Designing a minibinder against an Actinomycetes immunity protein 63 domain

The target was an Immunity protein 63 domain-containing protein from Actinomycetes.

Target sequence: MTTISNDKFIEAVVSAAHRKVIELSEEHIFFNGPDPQVMIHIWRKDGFYFSGTSERSYRPGGEIRANDLTTVKQWLVMELFDHLRLSLHLEDIGIAFRWLSPAPHWSQDLETGELLYEGSSTGIIADISTRAALNLPWFMKHSPERLFEIAHIESTKEVCQALFGMPRVPFAKPTDRQE

Starting binder sequence: MKVLGLSRRKFKKFLKRVRKNMRRKIRFLIPYYEYNEAVIFFKDGKVLEISKDGVIDSSLSEAELREVLKYARLR

A model of the two together, with the target as the first chain:
């Protein structure tokens, strides 16, 4: 069976981002993120799949816990989305450092961090202090493979239409505030 | 339009109290800690943008806003 360390999709996405997967174990990998001082980790423990980041260490803070590796793959493409586009000499869509508006029908239990769809448990826990809680649901509408294909679309308007169903990124604060 | 005058630490405590005591009414809460701000999306579609210094923008009624802001005055 495929382990995290030999997953062909993960390796393809990370390689397209000009990064190299480093194996800590069969079920724990990391690589340098778009900011090279930040390591992106994907691991499995106790039957759950995790993703998160660390700075200058192997001990990641978890951003996502999911029952399915598919969710973590969707997170991976989301996390690298702008960097993948820049690596292809395309315009990014500006989501790397910004929060999106809540995706329709999604909410979060602020006690547990669990993402809810129409009030029902999804089994996905997102760190309430990170963008993943708001941003990931938009990406979860698409398979990891489709998300990777969308990252290659030249027009940012077409990317946004494919990802979000509208011609622009649905930023949480769409007005003139800049980071 | 200052409503609050919280330290950074007290603002974080305020956000924790809001998360705990109003969790049933909140869809999402965005903590912009580096700016001492937050955006709160309520389940009824209303939005509050708030900083340690006061309310930046709000679609809440005055009564609803008072309900939130009481958590800034707790000891």
């Amino acid at each position: 069976m495929t382990t995290i360390s030999n997953d062909k999709f993960i390796e393809a996405v990370v390689s397209a981002a000009h990064r190299k997967v480093i194996e800590l174990s069969e079920e724990h990998i990391f690589f340098n993120g778009p900011d090279p001082q930040v390591m992106i980790h994907i691991w499995r423990k106790d039957g759950f799949y995790f993703s998160g980041t660390s700075e200058r260490s192997y001990r990641p803070g978890g951003e996502i816990r999911a029952n399915d590796l598919t969710t973590v793959k969707q997170w991976l493409v989301m996390e690298l989305f702008d960097h993948l586009r820049l690596s292809l000499h395309l315009e990014d869509i500006g989501i790397a450092f910004r929060w999106l508006s809540p995706a329709p029908h999604w909410s979060q239990d602020l006690e547990t961090g669990e993402l809810l769809y129409e009030g029902s448990s999804t089994g996905i826990i997102a760190d309430i202090s990170t963008r993943a809680a708001l941003n990931l649901p938009w990406f979860m509408k698409h398979s990891p493979e489709r998300l990777f294909e969308i990252a290659h679309i030249e027009s940012t308007k077409e990317v946004c239409q494919a990802l979000f169903g509208m011609p622009r990124v649905p930023f949480a604060k769409p007005t003139d505030r800049q980071e | 339009m200052k409503v609050l005058g919280l330290s950074r630490r007290k603002f974080k405590k305020f956000l924790k109290r809001v998360r705990k005591n109003m969790r049933r009414k909140i869809r999402f809460l965005i903590p912009y800690y580096e700016y001492n701000e937050a955006v709160i999306f309520f389940k009824d579609g209303k939005v509050l943008e708030i900083s340690k210094d006061g309310v930046i923008d709000s679609s809440l009624s005055e009564a609803e806003l008072r309900e939130v802001l009481k958590y800034a005055r707790l000891r």

All structures and binding outcomes here were predicted by computation, not measured.

Provided p.Glu37Ile + p.Val39Ile was present, the binder's hold on the target was predicted to tighten. On the binder's second strand, Glu37 had formed a salt bridge with target Arg177, and Val39 had rested against target Lys173. Both isoleucines instead packed on target Trp99, whose broad ring suits nonpolar neighbours. The pose also shifted, bringing binder Phe41 against target Leu134, and binder Val47 and Asp57 against target Pro174. The added nonpolar contact probably outweighed the lost salt bridge. This mutant became the best design so far.

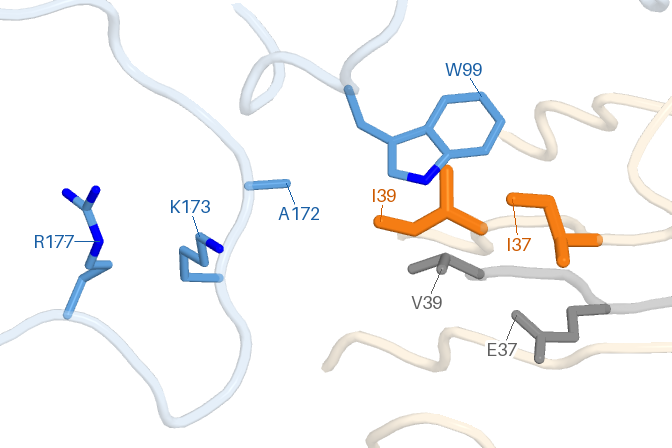
The p.Glu37Ile + p.Val39Ile sites with target Trp99, Lys173 and Arg177, showing old side chains in gray, new ones in orange and target residues in blue. Dashes in these pictures mark polar contacts in a single prediction; the description keeps to bonds found in a majority of the models.

For p.Tyr32Glu, the computed call was better binding. Tyr32, on the binder's first strand, had only grazed target Phe97, Trp99 and Arg131. Glutamate packed on Trp99 and formed a salt bridge with Arg131, apparently satisfying both a ring and a positive charge with one side chain. The mutation was carried forward.

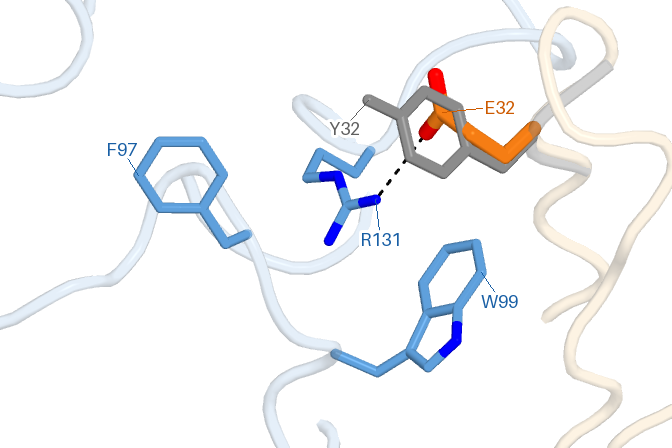
The p.Tyr32Glu site with target Phe97, Trp99 and Arg131.

Next came p.Phe28Trp + p.Pro31Lys + p.Phe41His + p.Asp57Glu, predicted to reduce binding greatly. Binder Phe28 had nestled among target Pro102, Trp106, Ser107, Gln108, Ala133 and Leu134, and binder Phe41 against target Ser101, Pro102, Leu134 and Ala172. Pro31 and Asp57 had made smaller contacts. The mutant could not be placed reliably on the target and was dropped. Tryptophan may have been too bulky, or histidine too polar, but the four mutations could not be separated.

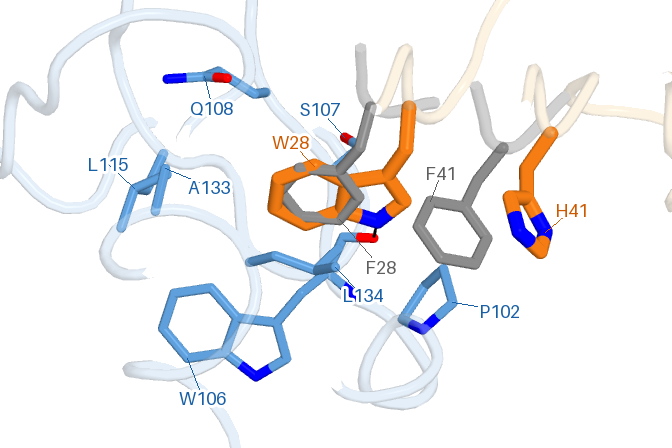
The p.Phe28Trp and p.Phe41His sites with target Pro102, Trp106, Gln108 and Leu134.

The mutation p.Glu32Lys weakened predicted binding and was not kept. Lysine still lay against target Trp99, and it added packing and a hydrogen bond with target Phe97, the latter to its backbone. These gains evidently did not make up for losing the salt bridge to target Arg131, whose charge lysine shares.

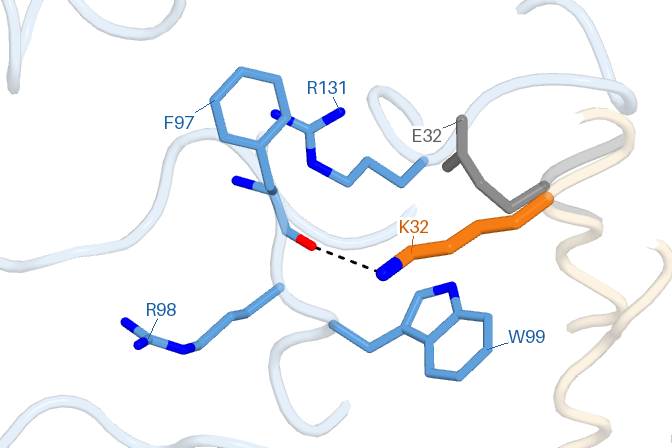
The p.Glu32Lys site with target Phe97, Trp99 and Arg131.

Relative to the best design so far, p.Leu29His + p.Ile39Met made a much poorer predicted binder. On the first strand, His29 packed on target Leu110, which leucine had only brushed. Met39 stayed on target Trp99, while binder Asp57 lost touch with target Thr175. These small differences did not explain so large a decline, and the mutant was set aside.

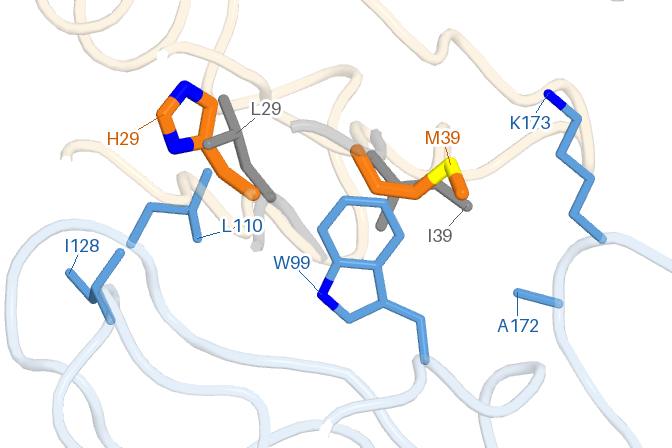
The p.Leu29His + p.Ile39Met sites with target Trp99, Leu110 and Ile128.

With p.Phe28Tyr + p.Ile37Tyr present, the binder's hold was expected to loosen sharply. Tyr28 retained the phenylalanine's partners and added a hydrogen bond to the backbone of target Ala133, while Tyr37 remained on target Trp99. The contacts thus offered no clear explanation. Burying a hydroxyl at position 28 or crowding position 37 might have been costly. Neither mutation was kept.

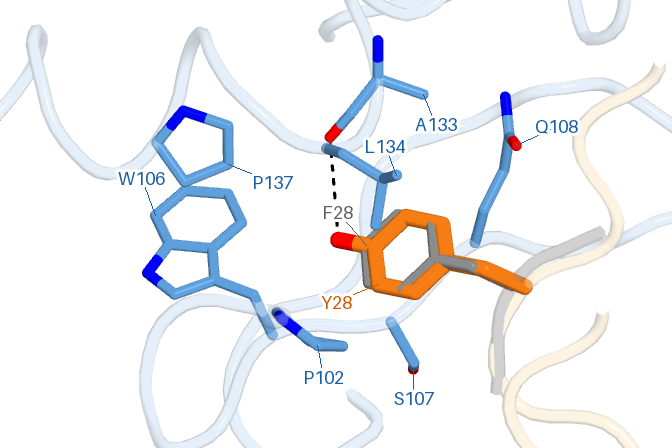
The p.Phe28Tyr site with target Pro102, Trp106, Ala133 and Leu134.

For p.Pro31Leu + p.Ser59Ile, the predicted call was worse binding. On the first strand, Pro31 had packed on target Ser129, whereas Leu31 formed a backbone hydrogen bond with target Ile128. In a loop, Ile59 lost serine's faint contact with target Pro174. Binder Glu49 gained a salt bridge to target Lys173, but binder Arg23, Ile30 and Ile37 lost packing on target Leu110, Arg131 and Trp99, respectively. The rigid proline may have helped position its neighbours, and the mutant was dropped.

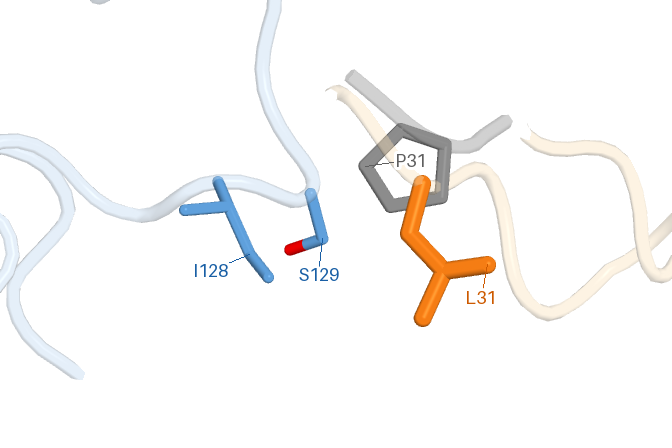
The p.Pro31Leu site with target Ile128 and Ser129.

The next mutant, p.Val3Glu, was predicted to do essentially nothing to binding. Neither side chain made a lasting target contact from this loop near the binder's amino terminus, so the new charge had no evident partner. Val3 was retained.

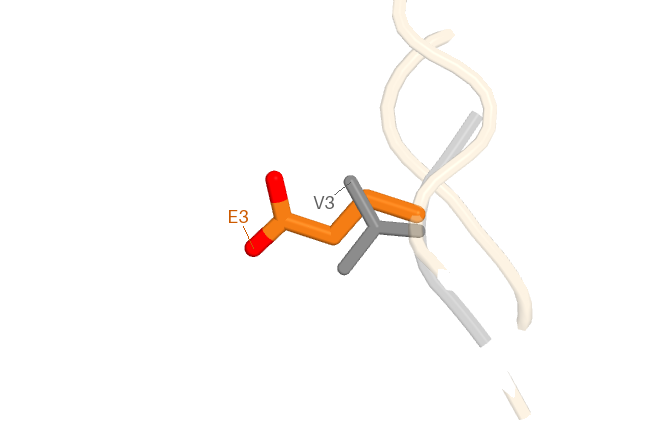
The p.Val3Glu site, with no target residue near enough to draw.

The pair p.Arg27Leu + p.Glu32Gly weakened modelled binding. Arg27, on the binder's first strand, had packed on target Pro102 and Ser107 and hydrogen-bonded to the backbone of target Ala103 and Trp106. Leucine, lacking side-chain donors, kept only the Ser107 contact and a backbone-to-backbone bond with target Gln108. Gly32 lost the salt bridge to target Arg131 and scarcely reached target Trp99. Either loss could have mattered, and both mutations were discarded.

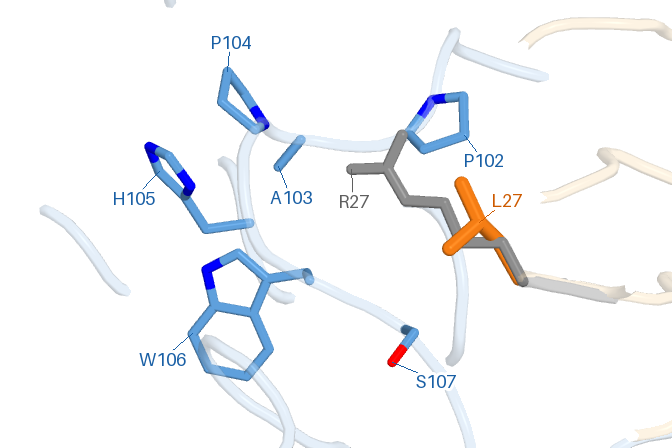
The p.Arg27Leu site with target Pro102, Ala103, Trp106 and Ser107.

Compared with the best design so far, p.Glu32Ile gave a far poorer predicted binder and was dropped. Isoleucine packed on target Trp99 but could not pair with the charge of target Arg131. Binder Ile30 also lost contact with Arg131, and binder Ile37 and Ile39 with Trp99. This wider disturbance may explain why isoleucine fared worse than lysine had.

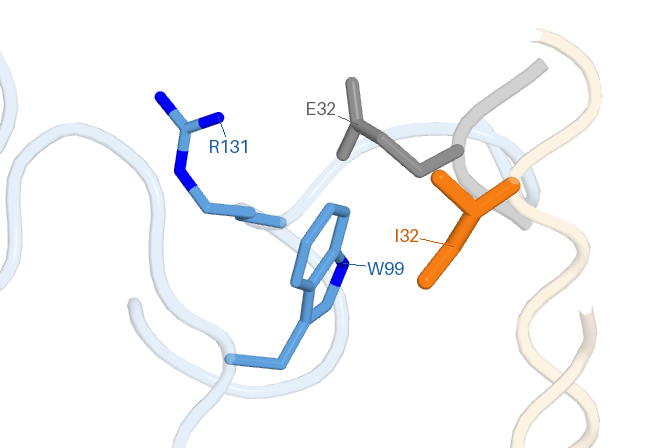
The p.Glu32Ile site with target Trp99 and Arg131.

Provided p.Ile37Glu + p.Phe41Trp + p.Lys52Arg + p.Val68Ile was present, the binder's hold was predicted to loosen. Glu37 gave up target Trp99 for a salt bridge with target Lys173. Trp41 kept most of the phenylalanine's partners but not target Ser101, and binder Val47 and Asp57 came away from target Pro174. Positions 52 and 68 stayed clear of the target. The result suggested again that nonpolar packing served this region better than a salt bridge, and the mutant was not kept.

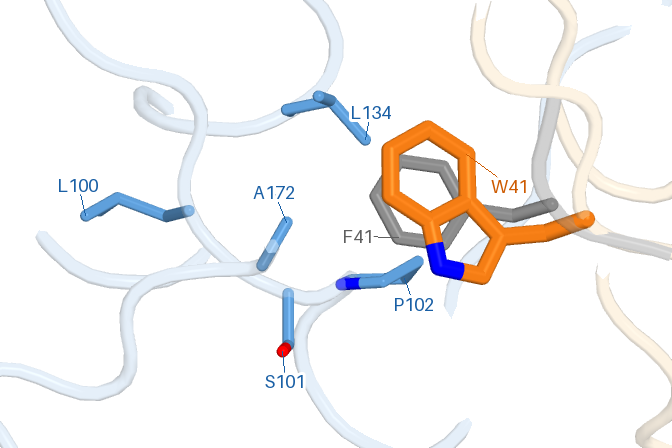
The p.Phe41Trp site with target Ser101, Pro102, Leu134 and Ala172.

For p.Phe28Ser + p.Glu49Val + p.Asp57Ile + p.Ser58Ile, the computed call was far worse binding. No dependable complex emerged, and the mutant was discarded. Binder Glu49 had hydrogen-bonded to target Trp99, and Asp57 and Ser58 had lain by target Pro174 and Thr175. The likeliest cause, although not isolated, was that a small polar serine could not fill the space Phe28 had occupied.

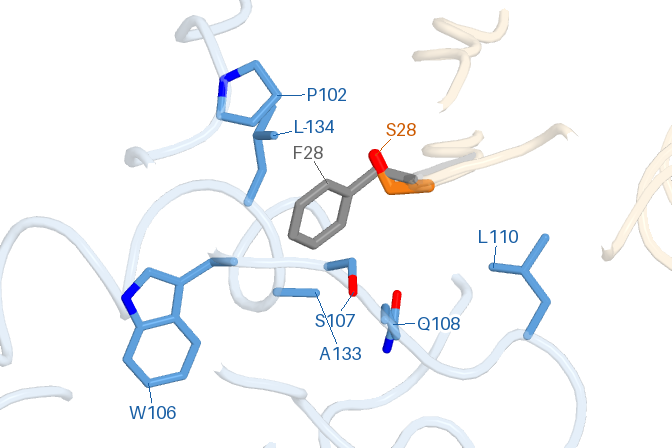
The p.Phe28Ser site laid onto the earlier design's pose, with target Pro102, Trp106, Ala133 and Leu134.

The mutant p.Arg27His + p.Phe41Thr came next and was predicted to reduce binding severely. Its position on the target was uncertain, and it was dropped. Histidine probably lacked arginine's reach to the backbone of target Ala103 and Trp106, while threonine offered little surface to target Pro102, Leu134 and Ala172.

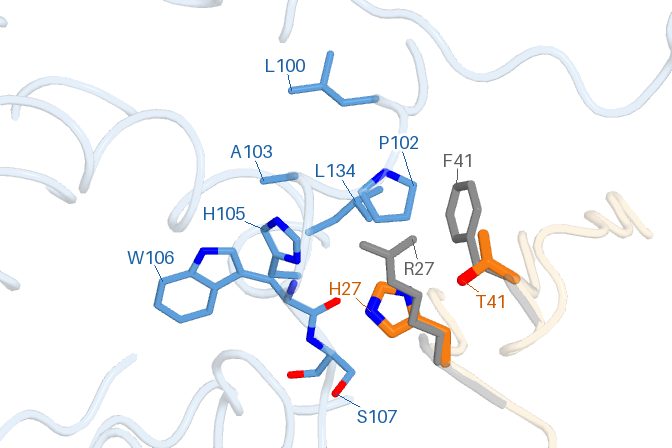
The p.Arg27His + p.Phe41Thr sites laid onto the earlier design's pose, with target Pro102, Ala103, Trp106 and Leu134.

The mutation p.Glu34Phe had no appreciable effect on predicted binding and was not kept. This binder loop position lay close in sequence to Glu32, yet neither glutamate nor phenylalanine engaged the target steadily from it.

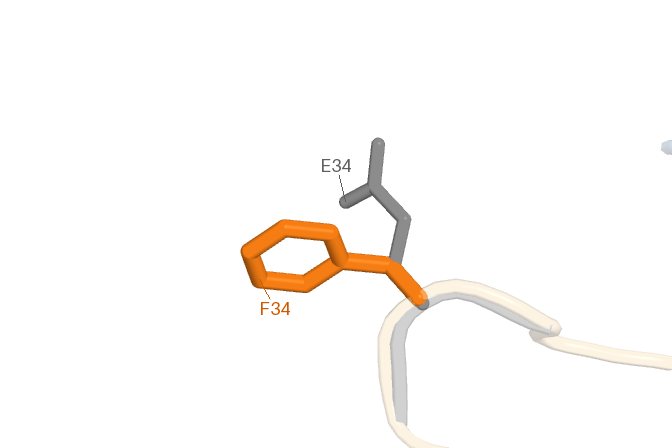
The p.Glu34Phe site, with no target residue close enough to show.

Relative to the best design so far, p.Phe28Leu + p.Phe41Arg made a much poorer predicted binder, with no trustworthy pose. Both binder rings had covered target Pro102 and Leu134. Leucine supplied less surface and arginine brought charge to a largely nonpolar patch, either of which could have been responsible. Both phenylalanines were retained.

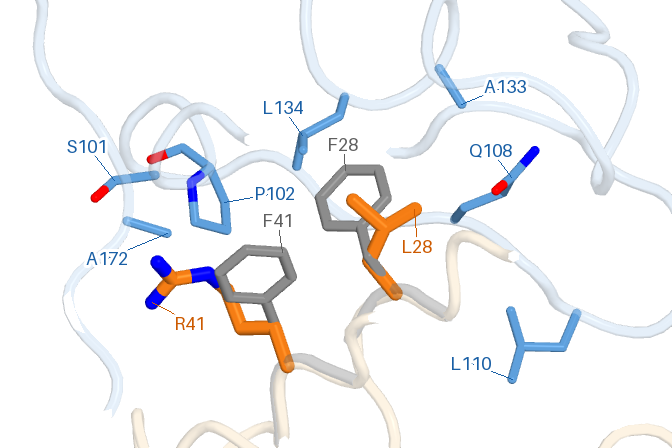
The p.Phe28Leu + p.Phe41Arg sites laid onto the earlier design's pose, with target Pro102, Ala133, Leu134 and Ala172.

With p.Ile30Val + p.Glu49Val + p.Ile50Val + p.Asp57Ala present, the binder's hold was expected to tighten. Val30 preserved isoleucine's contacts with target Trp99, Arg131 and Leu134. On the third strand, Val49 replaced a hydrogen bond to Trp99 with packing on Trp99 and target Pro174, while Val50 stayed out of contact. On the fourth, Ala57 kept Pro174 but not target Thr175. Removing two acidic side chains from beside nonpolar rings plausibly helped, although no single mutation could be credited. This mutant became the best design so far.

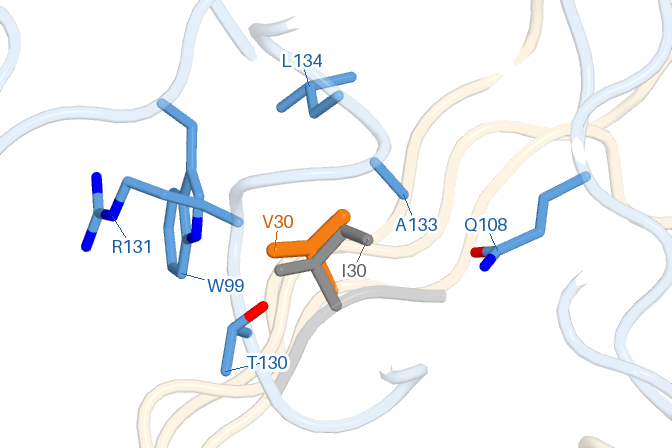
The p.Ile30Val site with target Trp99, Arg131 and Leu134.

For p.Arg23Glu + p.Glu32Lys, the predicted call was far worse binding. Arg23, on the binder's first helix, had formed a salt bridge with target Glu111, and glutamate now placed a like charge there. Lys32 again forfeited the bridge to target Arg131, and binder Val49 lost its contact with target Trp99. The decline exceeded that seen with p.Glu32Lys alone in the earlier design, suggesting that both charge pairs mattered. The mutant was dropped.

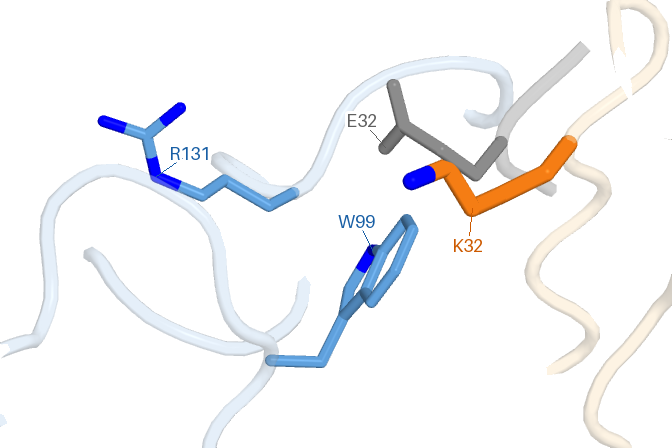
The p.Glu32Lys site with target Trp99 and Arg131.

The mutant p.Ile26Glu + p.Arg27Tyr + p.Pro31Asp + p.Ile37Gln was predicted to reduce binding greatly and was not kept. No reliable bound arrangement was found. Polar side chains had replaced nonpolar ones facing target Leu110, Ser129 and Trp99, and the arginine that bonded to the target's backbone was gone. Any of these changes could have contributed.

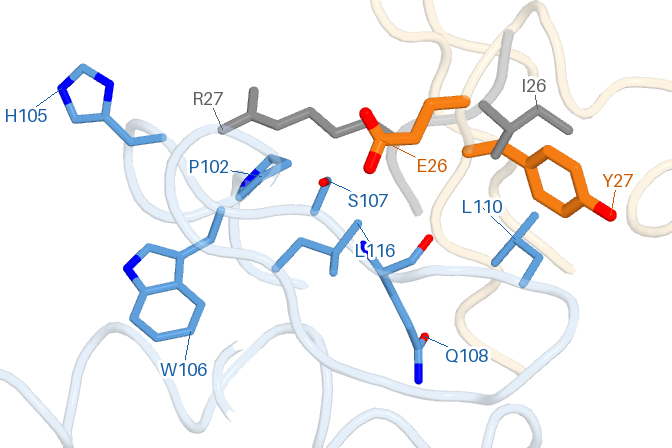
The p.Ile26Glu and p.Arg27Tyr sites laid onto the earlier design's pose, with target Pro102, Trp106, Ser107 and Leu110.

The best design overall carried p.Ile30Val + p.Tyr32Glu + p.Glu37Ile + p.Val39Ile + p.Glu49Val + p.Ile50Val + p.Asp57Ala. It was predicted to bind far better than the starting design, and its interface was modelled with confidence.

Final binder sequence: MKVLGLSRRKFKKFLKRVRKNMRRKIRFLVPEYEYNIAIIFFKDGKVLVVSKDGVIASSLSEAELREVLKYARLR

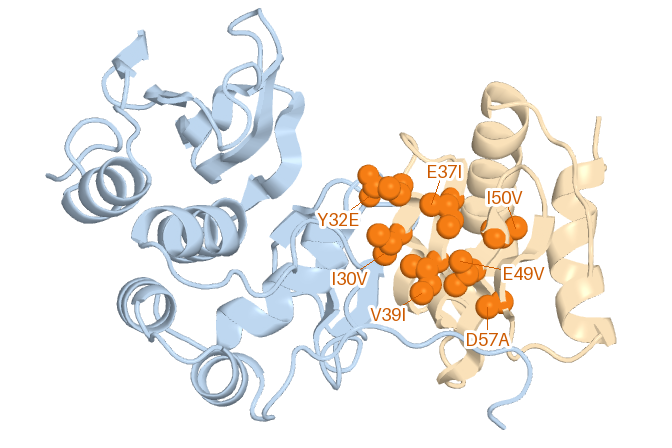
The final complex, with the target in pale blue, the binder in pale orange and side chains that differ from the start as orange spheres.

The predictions favored a nonpolar binder face supported by well-placed charges. Binder Phe28 and Phe41 covered target Pro102 and Leu134, and every mutant replacing either fared worse, though always alongside other mutations. Aliphatic side chains at binder positions 30, 37, 39 and 49 suited target Trp99, while Val47, Val49 and Ala57 met target Pro174. Binder Arg19 and Ile26 rested on target Leu110, and binder Pro31 on target Ser129.

Among polar contacts, the predictions most clearly favored binder Glu32 opposite target Arg131. They also supported binder Arg23 opposite target Glu111, and binder Arg27 reaching the backbone of target Ala103 and Trp106. They argued against reversing those charges, replacing the phenylalanines or trading packing on Trp99 for a salt bridge to target Lys173 or Arg177, and showed no benefit from the mutations at the outlying binder positions 3 and 34.